Designing an antibody against a putative pre-16S rRNA nuclease

Let's begin with a methionine on a helix, with a valine and an isoleucine about a turn further along. This greasy patch belongs to our target, a bacterial putative pre-16S rRNA nuclease. Nothing here is measured: every structure and every effect is predicted.

Here is the target: MRIMSLDYGDKRIGVAVSDEQGSIAGPLTVIQRESMKKDLQRINELVETYGVARLVVGLPLNMDGSRGETAAKVEKFVNRLKGRVKVPVVYWDERLTSKIAANTLREANARKTRETGTLDKMAAVIILQSYLDQHD

And here is our starting antibody Fv: VH: QVQLVQSGAEVKKPGSSVKVSCKASGYSIWHLFLEWVRQAPGQGLEWMGIIIPMFDIIDYNQRFKGRVTITADESTSTAYMELSSLRSEDTAVYYCARMSLSQSGSLDLWGQGTLVTVSS VL: DIVMTQTPLSLSVTPGQPASISCRSSQSLLYKDYINVLHWYLQKPGQSPQLLIYEASNRASGVPDRFSGSGSGTDFTLKISRVEAEDVGVYYCMQALGLPVTFGQGTKLEIK

Predicted complex (target, then binder):
């Protein structure tokens, strides 16, 4: 069964998907955000095209567990997403995600990249792989 | 199970280059975050760089920038580290190692190491 | 670069006795106030390094419970409650918080 993850952002949504065994995360695409309706439609198309059984959405809580403005935006988006897709949508607490991979992304970005969306896809991969590792 | 198997020992002259291979089995190397670490005889461990093939990301320890090239070939599931302009100080065992995404960047799987001897 | 300093650099222990190795970093390794990005390795004679402890205090798979790690921020300790013959080798701490990744100098453990 394939699992898909979303790294929600204001301008872009990073998308990652697992293998059929639900063991290994890989990058899929970046959604350039247009409108809520179009964004949700695009996600549903990916879910159906790849035979996804579950969506995992990163939830960027503050370190004390409280909800900041970004987490509230994610929750609003997910509430709408649940009305559009036919698969379970669950949160993943981003505080549980590996921090060296996040630090590697930050340092690599400071040095260079011309390709928009690479960091968004990598963040989605890290979210998904962290979820898969905890859920076997 | 994932294994990292490295190429055999090499003897090189100063000024030449060496290219060490690291073959991954059990998974495609494209999914792995791989680091290179070296160890001179009787000395400690020194990080050389990282490659993340799925994102085309490569980063080097600045002490080696200009002499080190790290690459990956997904079709053979093999990474390479090439060190140029060799000096006697580059005599070392060279390791490839997997970076764990779930253990905060621990190196949880190591190749067997490749001895490179640089002598005139 | 984050400098990692180990003490002692060499340790000779009678079998069955405890051992303790200290690792200090030049800056805090505590990420986001809850994860210490500090790992311990053992390199047995003639072998590659092997992961022993990750995130300061978690034993890697297959590591005996006589090994324990503790500490936070800049000051970390690896303890072996009762040293056995197979524990000989060189112990390294490593920080993975910042690039470049850096290691301590190593602590050689020998049996008396």
């Amino acid at each position: 069964m394939r699992i898909m993850s979303l790294d929600y952002g204001d301008k872009r949504i990073g998308v990652a998907v697992s293998d059929e065994q639900g063991s290994i995360a890989g990058p899929l695409t970046v959604i350039q955000r247009e409108s809520m309706k179009k964004d949700l439609q695009r996600i549903n198309e990916l879910v159906e095209t790849y035979g996804v059984a579950r969506l995992v959405v990163g939830l960027p809580l503050n370190m004390d567990g409280s909800r900041g403005e970004t987490a509230a935006k994610v929750e609003k988006f997910v509430n709408r997403l649940k009305g559009r897709v036919k698969v379970p949508v669950v949160y993943w607490d981003e505080r549980l995600t590996s921090k060296i991979a996040a630090n590697t992304l930050r340092e690599a970005n400071a040095r260079k990249t011309r390709e928009t969306g690479t960091l968004d896809k990598m963040a989605a991969v890290i979210i998904l792989q962290s979820y898969l590792d905890q859920h076997d | 199970q994932v294994q990292l198997v490295q190429s055999g020992a090499e003897v090189k002259k100063p000024g030449s280059s060496v290219k060490v291979s690291c073959k991954a089995s059990g998974y495609s190397i494209w999914h792995l975050f791989l680091e290179w670490v070296r160890q001179a005889p009787g000395q400690g461990l020194e990080w050389m760089g990282i490659i993340i093939p799925m994102f085309d990301i490569i980063d080097y320890n600045q002490r080696f920038k200009g002499r080190v090239t790290i690459t990956a070939d997904e079709s053979t599931s093999t990474a390479y580290m090439e060190l140029s302009s060799l000096r006697s100080e580059d005599t070392a065992v060279y390791y490839c190692a997997r970076m764990s995404l779930s253990q905060s960047g621990s190196l949880d799987l190591w190749g067997q190491g490749t001895l490179v001897t640089v002598s005139s | 670069d984050i400098v990692m300093t180990q003490t002692p650099l060499s340790l000779s222990v009678t079998p069955g006795q405890p051992a303790s190795i200290s690792c200090r970093s030049s800056q805090s390794l505590l990420y986001k106030d809850y994860i210490n990005v500090l790992h311990w390795y053992l390199q047995k004679p003639g072998q590659s390094p092997q992961l022993l402890i990750y995130e300061a205090s978690n034993r890697a798979s297959g590591v005996p419970d006589r090994f324990s790690g503790s500490g936070s921020g800049t000051d970390f300790t690896l303890k072996i409650s009762r040293v056995e013959a197979e524990d000989v080798g060189v112990y390294y701490c490593m920080q993975a918080l910042g690039l470049p990744v850096t290691f301590g100098q190593g602590t050689k453990l020998e049996i008396k």

Numbering runs sequentially along each chain. Antibody residues are labelled heavy-chain or light-chain, and all others are the target's.

1. Our first mutant combines heavy-chain F55Y and S104T. The phenylalanine nestles among Pro27, Thr118, Lys121, Met122 and Val125, while the serine grazes Ser98 and Ile100. Due to these edits, the predicted interaction is undermined, so the start remains our working design. No reliable pose emerges, but perhaps that largely nonpolar pocket cannot accommodate a hydroxyl.

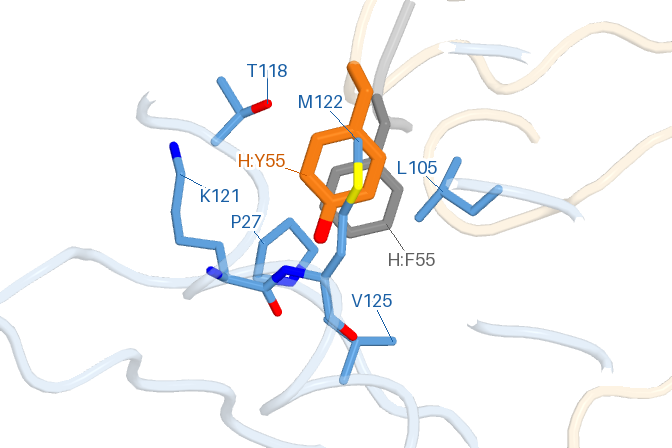
Heavy-chain F55Y, with the old side chain gray, the new one orange, and target residues including Pro27 and Met122 blue. Dashes in these pictures mark polar contacts in a single prediction; a bond that most other predictions lack is treated as absent in the text.

2. Next come light-chain A96R and L99V. The alanine brushes Ile100, and the leucine rests on Glu107, hydrogen-bonding to it through its own backbone. Under these edits, modelled binding is better, and we keep both. The valine now lies against Thr104, and the arginine skims Ile100 and Thr104. Contacts also change in other loops, suggesting that the antibody settles more comfortably overall.

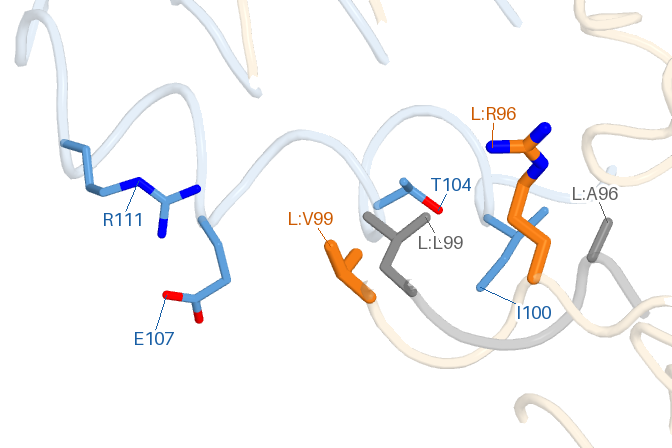
Light-chain A96R and L99V with target Ile100, Thr104 and Glu107.

3. Heavy-chain Y27V replaces a ring lying on Ile24, and heavy-chain S102A replaces a serine that touches Ser130 and hydrogen-bonds to Asp133. In silico, the pair should lower affinity sharply, so we discard it. The complex cannot be placed confidently. Lost cover over Ile24 could matter, though we cannot separate the edits.

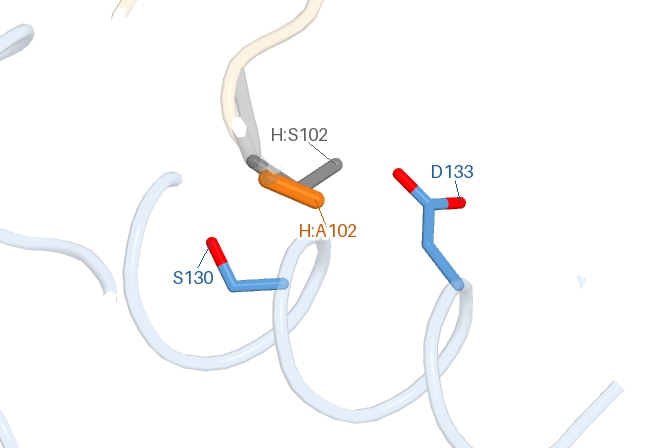
Heavy-chain S102A beside target Ser130 and Asp133.

4. Now take heavy-chain I57R with light-chain Y31L. The isoleucine just reaches Ala108 and Met122, and the tyrosine leans on Ile100. Predicted binding strength seems far lower than for the working design, which we retain. With no dependable pose, we can only suspect that charge is unwelcome near Met122, or that leucine cannot stand in for the ring.

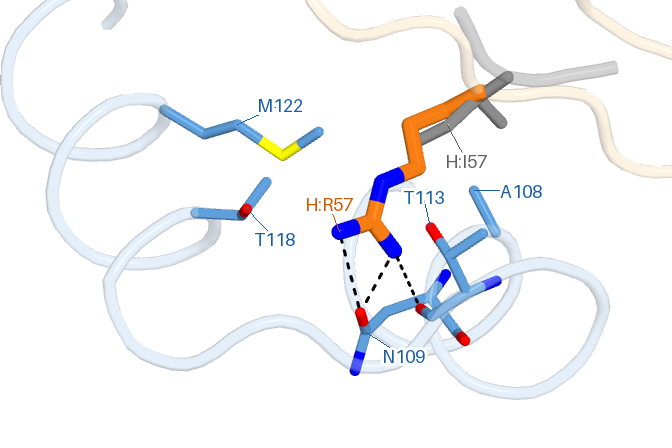
Heavy-chain I57R near target Ala108, Asn109 and Met122.

5. This mutant carries heavy-chain H31M and light-chain I35E, where the old residues contact Ile24 and Ser98, respectively. Computed affinity following these edits turns out much lower, and neither stays. The binding geometry is uncertain, but burying a carboxylate where isoleucine sat would plausibly be costly.

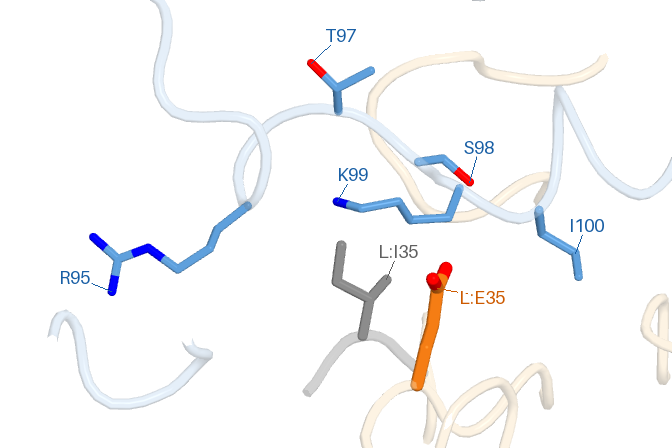
Light-chain I35E with target Arg95, Ser98 and Ile100.

6. Heavy-chain M54Y and light-chain D33W introduce two rings. The methionine sits against Pro27, while the aspartate has no lasting partner on the target. Due to this pair, the modelled interaction is badly undermined, and we move on without it. No convincing pose is found; a rigid ring may fit poorly where methionine can bend.

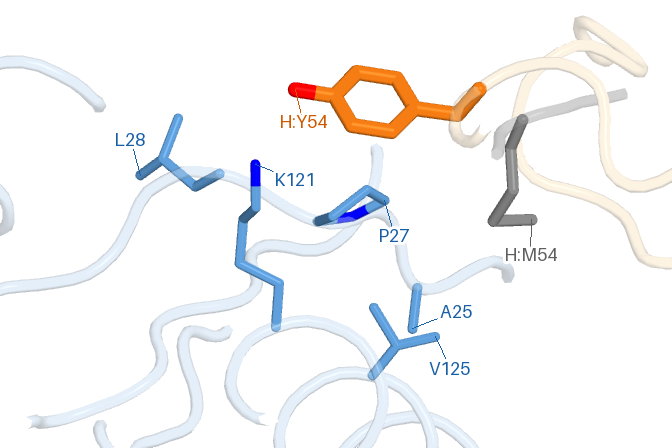
Heavy-chain M54Y near target Pro27 and Val125.

7. Consider heavy-chain F33V and S102N. The phenylalanine touches Leu105, and the serine still engages Ser130 and Asp133. Under these edits, predicted binding is worse, so the working design stands. Yet valine keeps the Leu105 contact, and asparagine hydrogen-bonds to both Ser130 and Asp133. Some light-chain packing on Arg95 and Ser98 disappears, but with gains elsewhere, the contacts offer no clear explanation.

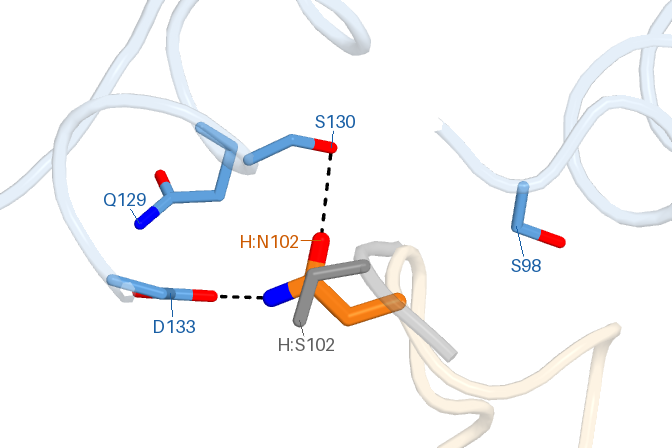
Heavy-chain S102N with target Gln129, Ser130 and Asp133.

8. Here we pair heavy-chain L101N with light-chain L97M. The first leucine presses on Gln129; the second only grazes Ile100 and Asn103. In silico, these edits should greatly lower affinity, and we drop them. We have no trustworthy pose, but a short, polar asparagine may be a poor substitute for leucine's packing surface.

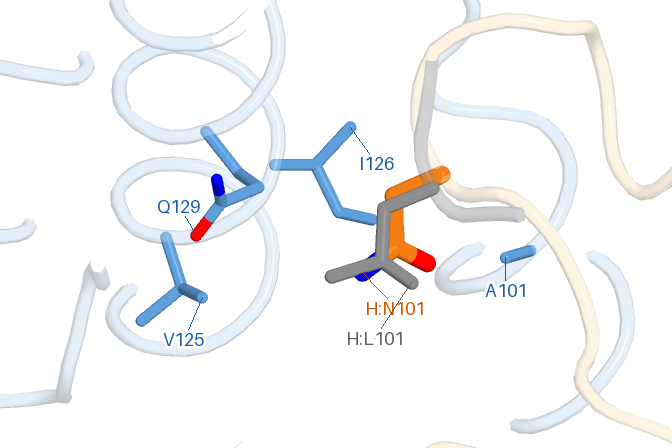
Heavy-chain L101N near target Val125, Ile126 and Gln129.

9. Heavy-chain L101F changes that same leucine on Gln129, while heavy-chain S104A changes a serine now hydrogen-bonded to Ser98. Predicted binding strength seems higher than for the working design, so both edits go forward. The pose shifts: phenylalanine covers Ile126 and Gln129, alanine meets Thr97, and heavy-chain Phe33 reaches Met122 and Ile126. Broader nonpolar packing probably outweighs the hydrogen bonds lost at Ser98 and Asp133.

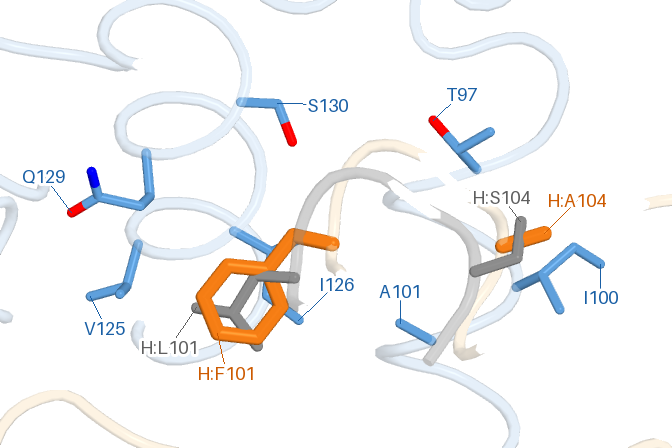
Heavy-chain L101F and S104A with target Thr97, Ile126 and Gln129.

10. We turn to light-chain Y34R and L97W. The tyrosine lies against Met63, Arg95 and Leu96 and hydrogen-bonds to the Arg95 backbone; the leucine brushes Glu107. Computed affinity following these edits turns out higher, and we adopt them. Arginine keeps Leu96 and bonds to the Leu61 backbone, despite the like charge of Arg95 nearby, while tryptophan hardly reaches Asn103. Elsewhere, heavy-chain Trp47 gains Thr104 and heavy-chain Asp59 gains Arg106, so the benefit may be partly indirect.

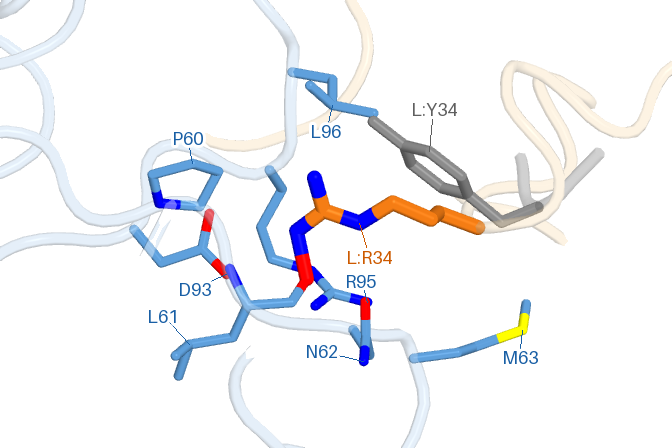
Light-chain Y34R among target Leu61, Met63, Arg95 and Leu96.

11. Heavy-chain F101L and light-chain R34K revisit the ring on Ile126 and Gln129 and the arginine on Leu61 and Leu96. Due to these edits, the predicted interaction is undermined, and we keep neither. Leucine holds both partners, while lysine trades Leu61 for a hydrogen bond to Asn62 and contact with Met63. Heavy-chain Asp59 loses its bonds to Arg106 and Asn109, which may contribute.

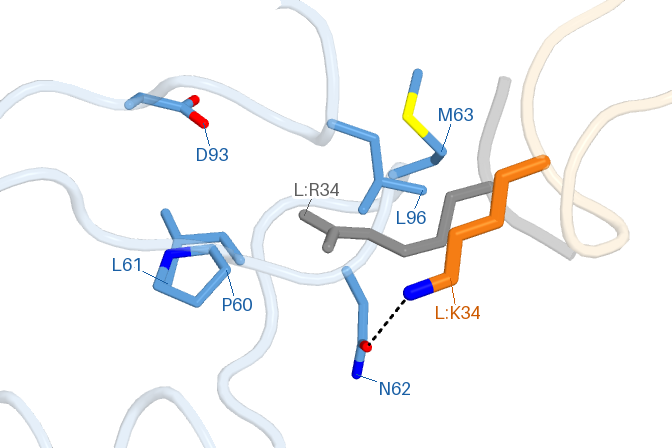
Light-chain R34K beside target Leu61, Asn62 and Met63.

12. Now for heavy-chain D59Y and light-chain V101T. The aspartate hydrogen-bonds to Asn109 and the Arg106 backbone, and the valine skims Thr104. Under this pair, modelled binding is worse, leaving the working design unchanged. Tyrosine rests on Ala108 instead, and threonine finds no stable contact. That polar network apparently offers more than the packing that replaces it.

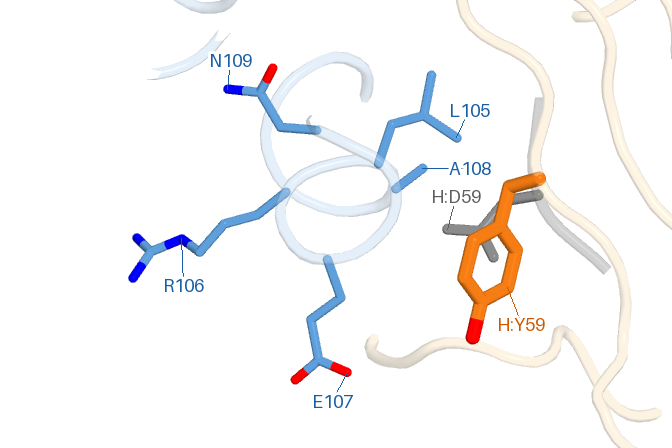
Heavy-chain D59Y with target Arg106, Ala108 and Asn109.

13. Heavy-chain S102V and light-chain E55R alter glancing contacts, the serine's with Thr97 and Ser130 and the glutamate's with Arg95. In silico, they should lower affinity, so we set them aside. Valine settles on Ser130 and arginine bonds to the Arg95 backbone, but the pose moves. Heavy-chain Trp47 leaves Thr104 and heavy-chain Asp59 loses its Arg106 bond, possibly outweighing the local gains.

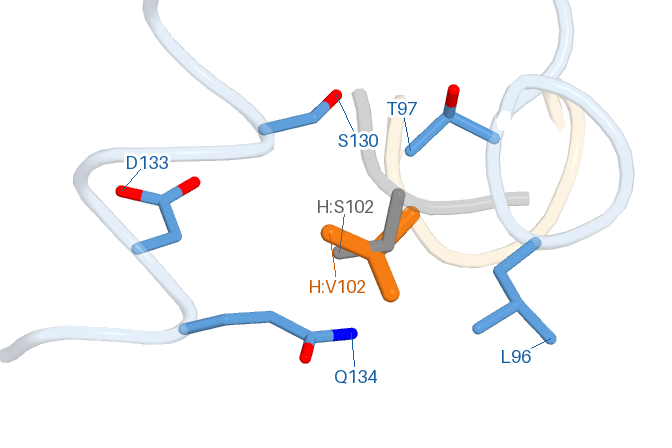
Heavy-chain S102V near target Thr97, Ser130 and Asp133.

14. Take light-chain Y31V and R96N. The tyrosine spans Lys99 and Ile100 and hydrogen-bonds to Asn103, while the arginine now bonds to Thr104. Predicted binding strength seems far lower than for the working design, and we reject the mutant. In a shifted pose, valine retains only Lys99 and asparagine scarcely reaches Ile100. Both side chains are probably too short to hold this helix.

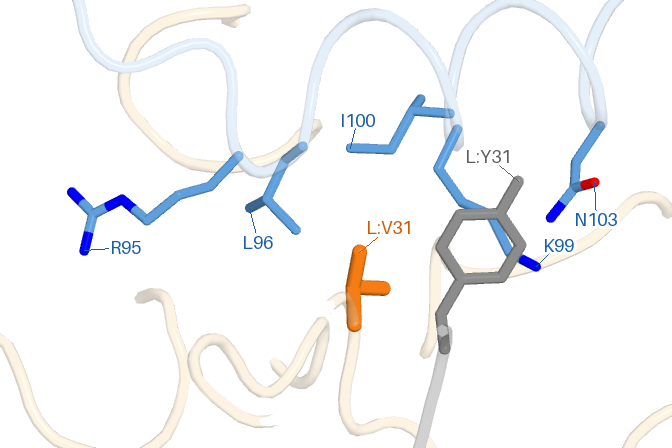
Light-chain Y31V with target Lys99, Ile100 and Asn103.

Our best design is therefore mutant 10, carrying heavy-chain L101F and S104A with light-chain Y34R, A96R, L97W and L99V. It is predicted to bind far better than the start, although confidence in its interface is only moderate.

Here is its sequence: VH: QVQLVQSGAEVKKPGSSVKVSCKASGYSIWHLFLEWVRQAPGQGLEWMGIIIPMFDIIDYNQRFKGRVTITADESTSTAYMELSSLRSEDTAVYYCARMSFSQAGSLDLWGQGTLVTVSS VL: DIVMTQTPLSLSVTPGQPASISCRSSQSLLYKDRINVLHWYLQKPGQSPQLLIYEASNRASGVPDRFSGSGSGTDFTLKISRVEAEDVGVYYCMQRWGVPVTFGQGTKLEIK

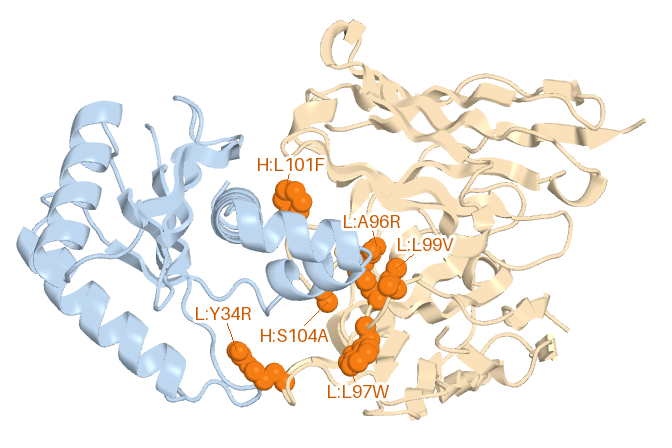
The final complex, with the target pale blue, the antibody pale orange, and side chains that differ from the start as orange spheres.

So what does this target want? Every edit comes paired, so preferences at single positions are inferences. The predictions favor nonpolar cover around Met122, Val125 and Ile126, from heavy-chain Phe33, Phe55, Phe101 and flexible Met54, with heavy-chain Tyr27 and His31 over Ile24. Along the helix bearing Ile100 and Thr104, they favor light-chain residues of mixed character: aromatic Tyr31, aliphatic Ile35 and Val99, and long, hydrogen-bonding Arg96. The target's loop backbones appear to suit polar partners, heavy-chain Asp59 at Arg106 and light-chain Arg34 at Leu61.

The predictions argue against shrinking the contacting heavy-chain rings or light-chain Tyr31, putting charge or polarity into nonpolar contacts, and replacing heavy-chain Ser102. They also favor judging the whole interface, since a new hydrogen bond can come with losses far from the edit.